# Fitting a nanobody to a Bacteroidales zinc D-Ala-D-Ala carboxypeptidase

How can a binder cover a patch of leucines and methionines while accommodating the polar and charged groups among them? That is the problem posed by this largely helical site on the zinc D-Ala-D-Ala carboxypeptidase from Bacteroidales. Burying nonpolar surface is generally favorable, but a polar group taken out of water needs a new partner.

Target sequence: MTPNFPLAELLRSPTAQFHSVSNLPGMDELNALMDLAVYLLQPLRNAAGCPVTVTSGYRSPQLNKIVNGAKNSQHMKGQAADCTAPCGADRLLDILQSLNIPFDQAILYRKRNFLHLSYNPSNNRRQIIIKK

Starting nanobody: EVQLVESGGGLVQTGGSLRLSCTASGSISNFLFIGWYRQVPGTQYELVAGIFNDDSLLYEDSVKGRFTISRDNAKNTLYLQMNSLKPEDTGMYYCAGRLIGARRFSWGQGTQVTVSS

All structures and binding effects here are computed, and none is measured. Numbering is sequential along each chain and follows no antibody scheme. Mutations are always in the binder, and each variant is compared with its parent, the best design so far.

## 1. A102Q/R104F

What does A102Q/R104F do in CDR3? The variant ranks about level with the parent, which stays. Neither position holds a steady contact with the target before or after, which may be why even removing a charge matters little.

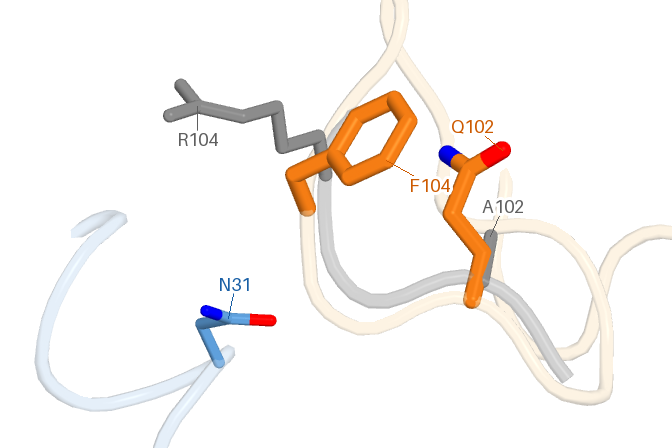
A102Q/R104F is shown with target N31, with old side chains in gray, new ones in orange and the target in blue. The close-ups each come from a single predicted structure, whose polar contacts are dashed; the text follows the consensus of the predictions, so the two can differ.

## 2. F105N

How does F105N, also in CDR3, compare? Computed binding hardly moves, and the mutation is not kept. F105 lies against target M27 and N31, whereas asparagine only grazes N31. Binder Y45 picks up a contact with target M27, possibly offsetting the loss of the ring.

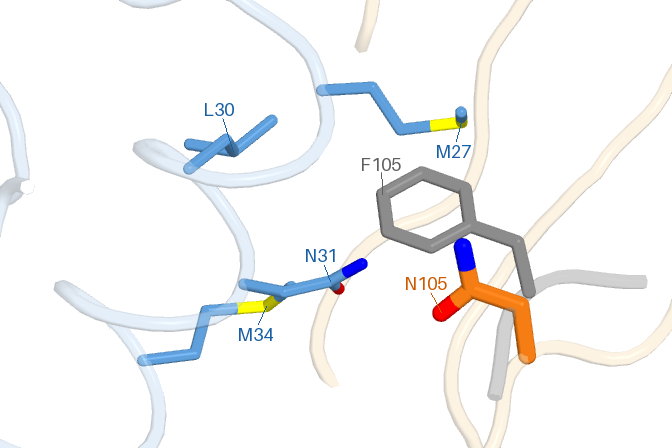
F105N is shown with target M27, L30, N31 and M34.

## 3. L32M

What follows from L32M in CDR1? This variant scores above the parent and replaces it. Leucine touches target M1 and M34, while methionine touches M34 and V38. Its longer, unbranched chain probably reaches farther along the nonpolar face of the helix.

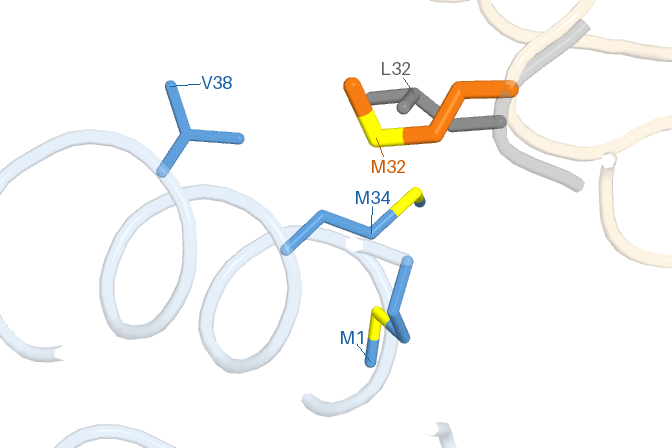
L32M is shown with target M1, M34 and V38.

## 4. L58T/F105I

How does L58T/F105I, spanning CDR2 and CDR3, fare? It ranks far worse and is discarded. In the parent, L58 rests on target L7, L11 and L24, and F105 on target M27, N31 and M34. The variant cannot be placed reliably on the target, so its contacts are unknown. A small, polar threonine plausibly suits the leucine cluster poorly, but neither mutation is tested alone.

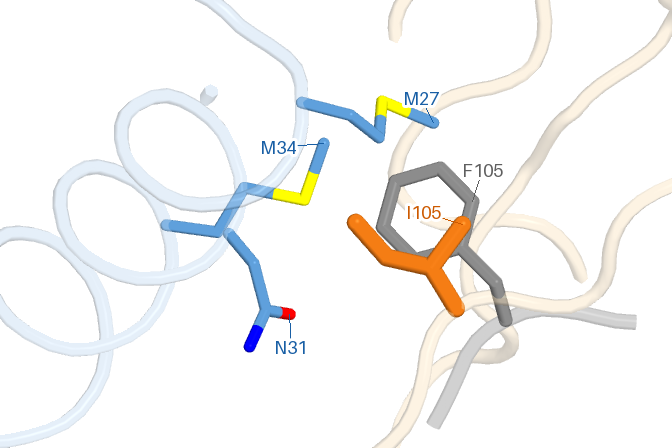
F105I is shown with target M27, N31 and M34.

## 5. S56A/F105N

What happens with S56A/F105N, in CDR2 and CDR3? Computed binding goes up, and both mutations are carried forward. Position 56 has no stable target contact as either serine or alanine. N105 again gives up the ring's packing and only brushes target N31, while binder Y45 meets target M27. F105N alone is neutral in an earlier parent, which hints at a role for S56A, but the contacts do not explain the gain.

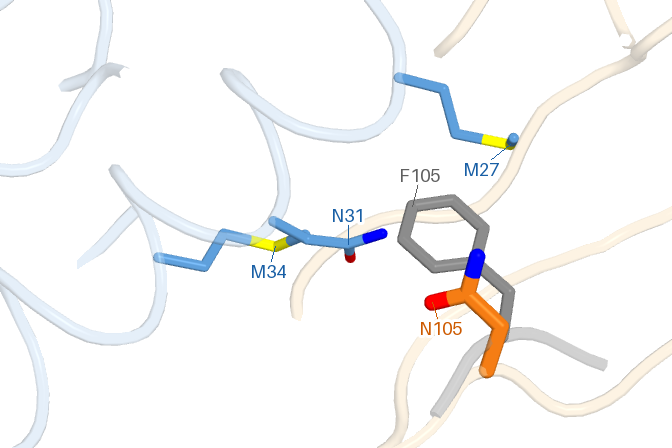
F105N is shown with target M27, N31 and M34.

## 6. F52A

What is the effect of F52A in CDR2? The variant is expected to be a far stronger binder and becomes the parent. Phenylalanine touches target M1, L7 and L30, and alanine keeps only L7. Its neighbors, however, gain contacts: binder F33 with target L7, binder N53 with target M1, and binder D54 with target P6. The ring seems to have held the surrounding residues away from the target.

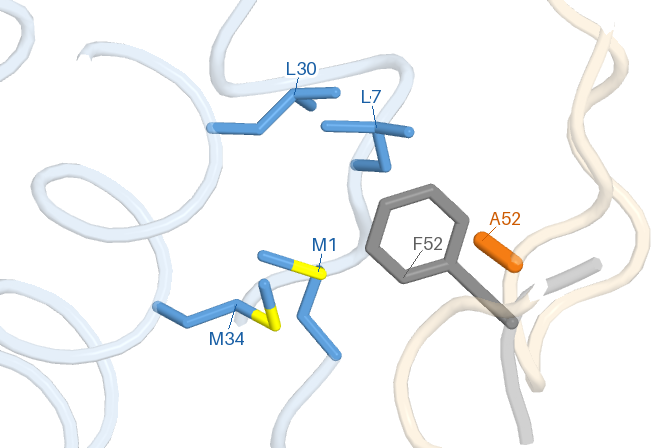
F52A is shown with target M1, L7, L30 and M34.

## 7. R98F

Where does R98F, in CDR3, rank? It scores far below the parent and is dropped. R98 forms a salt bridge with target D35, donates a hydrogen bond to the backbone of target N31 and lies against target M34. Phenylalanine preserves only the M34 contact, suggesting that nonpolar packing cannot replace the polar interactions.

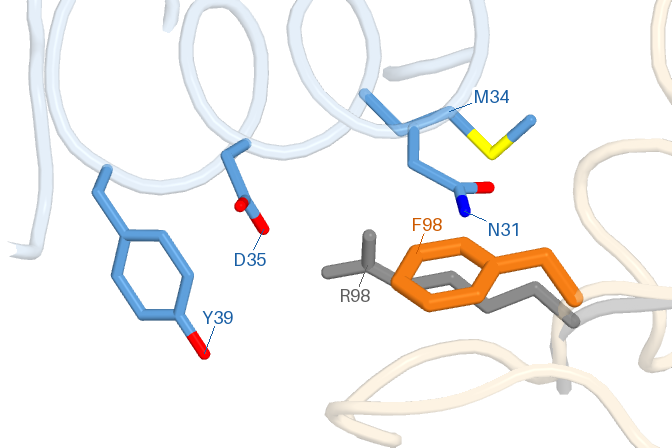
R98F is shown with target N31, M34, D35 and Y39.

## 8. R98S

What about a small polar residue there, as in R98S? It is inferior by the score, so arginine stays. Serine touches target M34 but makes neither the salt bridge nor the backbone hydrogen bond. Binder I100 settles against target M34 and D35, which may soften the loss.

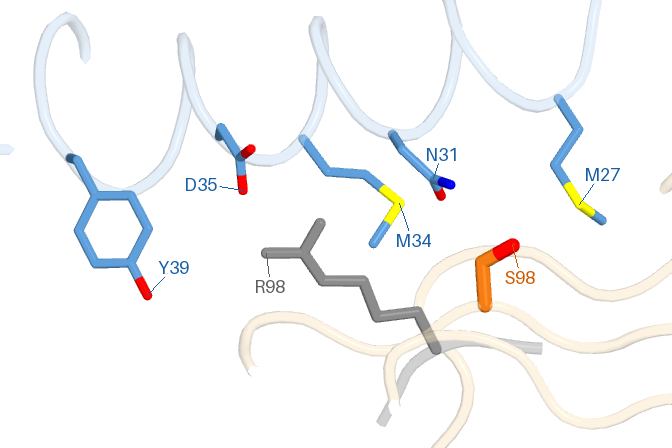
R98S is shown with target M27, N31, M34, D35 and Y39.

## 9. R98V

How does the branched side chain of R98V do? Computed binding goes down sharply, and the parent stands. Valine contacts target M27, N31 and M34, but its side chain cannot form arginine's polar bonds. Binder R103 now pairs with target D35 without rescuing the variant, so the placement of the positive charge appears to matter.

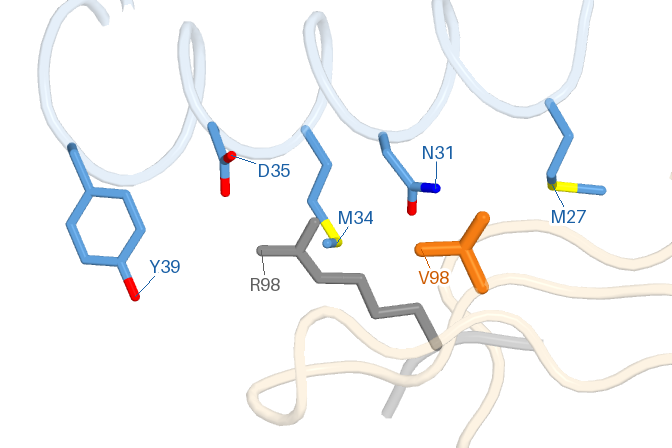
R98V is shown with target M27, N31, M34, D35 and Y39.

## 10. D54R/Y59P

What does D54R/Y59P do in CDR2? The variant is expected to be a much weaker binder and is set aside. D54 hydrogen-bonds to the target backbone at M1 and L7 and touches P6, whereas arginine finds no lasting partner. P59 sits closer to target L24 than tyrosine does, but the binder shifts, and its F33, N53 and A56 lose contacts. The missing hydrogen bonds, proline's backbone constraint or both could be responsible.

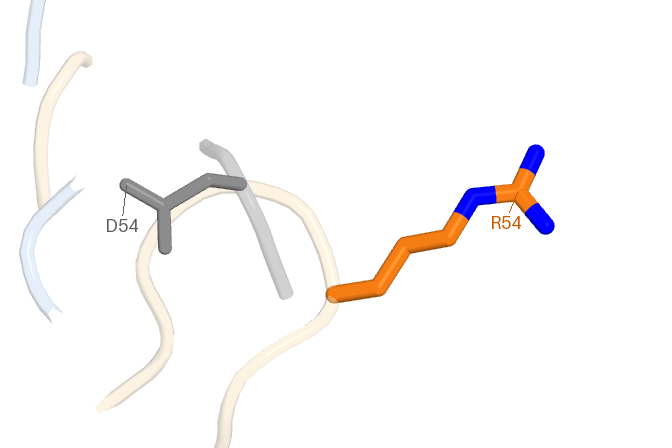
D54R is shown with the old binder laid onto the new pose and no target residue close enough to draw.

## 11. A52N

How does A52N in CDR2 compare? It ranks worse, and alanine is retained. Asparagine still touches target L7, but binder A56, E60 and D61 lose their respective contacts with target L7, L24 and S22. A larger, polar group beside the leucine probably disturbs how this face of the binder sits.

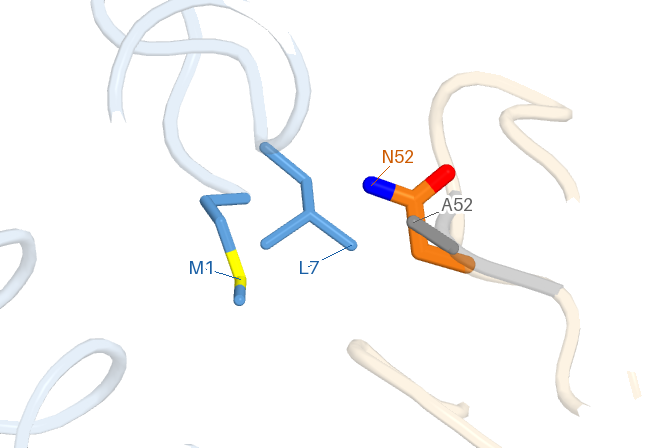
A52N is shown with target M1 and L7.

## 12. N105Q

What comes of lengthening the CDR3 amide with N105Q? The score is essentially unchanged, and so the parent remains. Asparagine skims target M27 and N31, while glutamine rests more fully on N31. That closer contact apparently adds little.

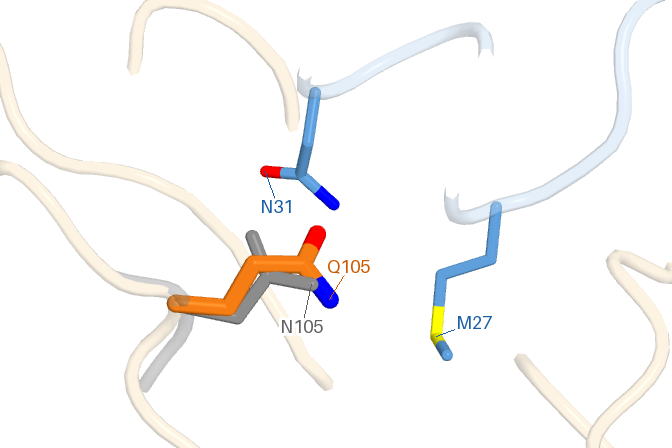
N105Q is shown with target M27 and N31.

## 13. Y59F

What happens when Y59F removes a hydroxyl from CDR2? The variant roughly ties with the parent and is not adopted. Either ring makes only glancing contact with target L24, so the hydroxyl seems to have little role at the interface.

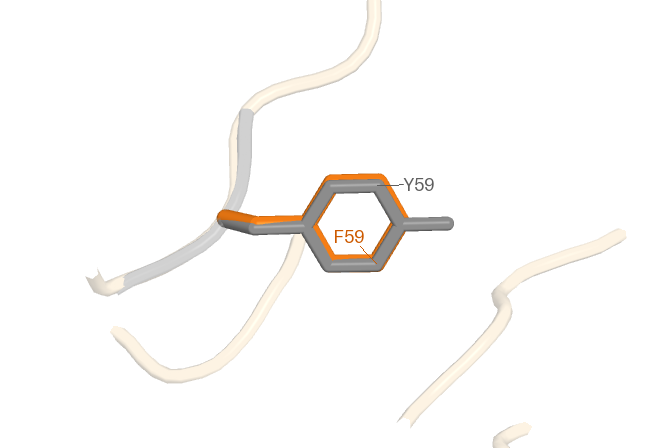
Y59F is shown with no target residue close enough to draw.

## 14. A56V

How does A56V in CDR2 fare? Computed binding holds about steady, and alanine stays. The side chain's contact moves from target L7 to A8, while binder D54 trades a hydrogen bond to the target backbone at M1 for one at A8. These exchanges may roughly cancel.

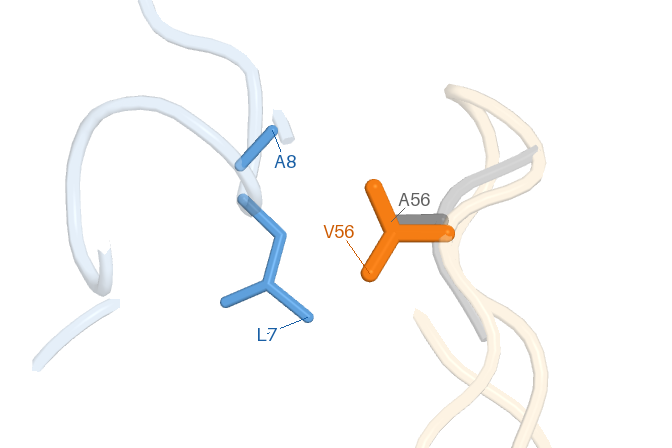
A56V is shown with target L7 and A8.

## 15. R98E

What does reversing a CDR3 charge with R98E do? The variant scores far below the parent and is rejected. Glutamate keeps the contact with target M34 but loses the bond to the N31 backbone. It also puts a negative charge beside target D35, likely turning attraction into repulsion.

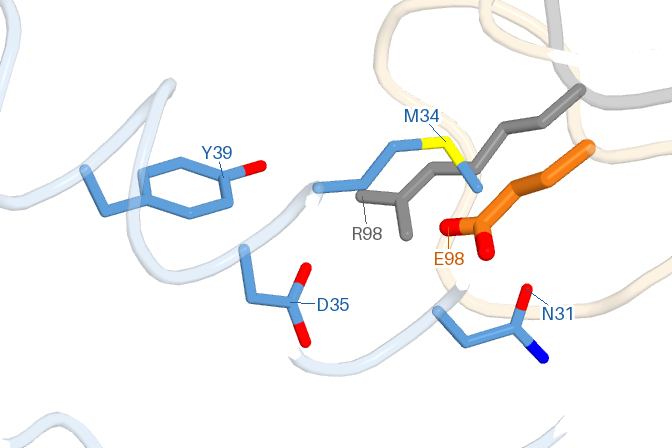
R98E is shown with target N31, M34, D35 and Y39.

## 16. A52M

Where does A52M, with a flexible nonpolar chain in CDR2, rank? It is far inferior by the score and is not kept. Methionine touches target M1 as well as L7, but binder F33 loses target L7, binder N53 loses its packing against target M1, and binder D54 loses its hydrogen bond there. As with phenylalanine, bulk appears to win contacts at the neighbors' expense.

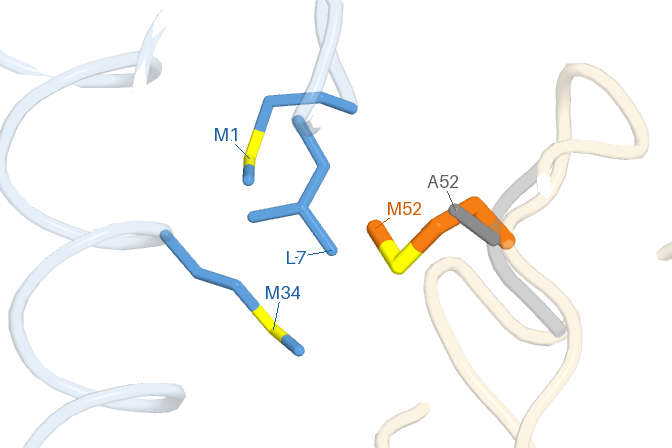
A52M is shown with target M1, L7 and M34.

## What the target wants from a binder

The best design is variant 6, which carries L32M/F52A/S56A/F105N. It ranks far better than the starting nanobody, and its interface is predicted with confidence.

Final sequence: EVQLVESGGGLVQTGGSLRLSCTASGSISNFMFIGWYRQVPGTQYELVAGIANDDALLYEDSVKGRFTISRDNAKNTLYLQMNSLKPEDTGMYYCAGRLIGARRNSWGQGTQVTVSS

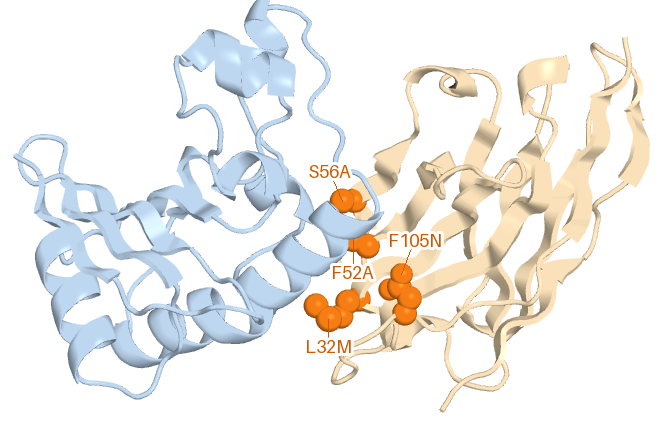
The final complex is shown with the target in pale blue, the binder in pale orange and the side chains of L32M/F52A/S56A/F105N as orange spheres.

The predictions favor arginine at binder position 98, where it pairs with target D35 and bonds to the N31 backbone. They also favor a small residue at 52, where alanine seems to let neighboring residues close in, including N53 and D54, which hydrogen-bond to the target backbone.

Nonpolar side chains cover much of the rest. Methionine is preferred to leucine at binder position 32, against target M1, M34 and V38. Binder F33 covers target L7, L30 and M34, binder L58 meets target L7, L11 and L24, and framework Y37 and W107 lie against target M27, although none of these four is mutated alone. Binder positions 102, 104 and 105 tolerate some change, as do 56 and 59 when the substitution is modest.

The predictions argue against replacing R98, against larger residues at 52, and against the pairs L58T/F105I and D54R/Y59P. They favor side chains that suit the local chemistry and leave their neighbors room to reach the target.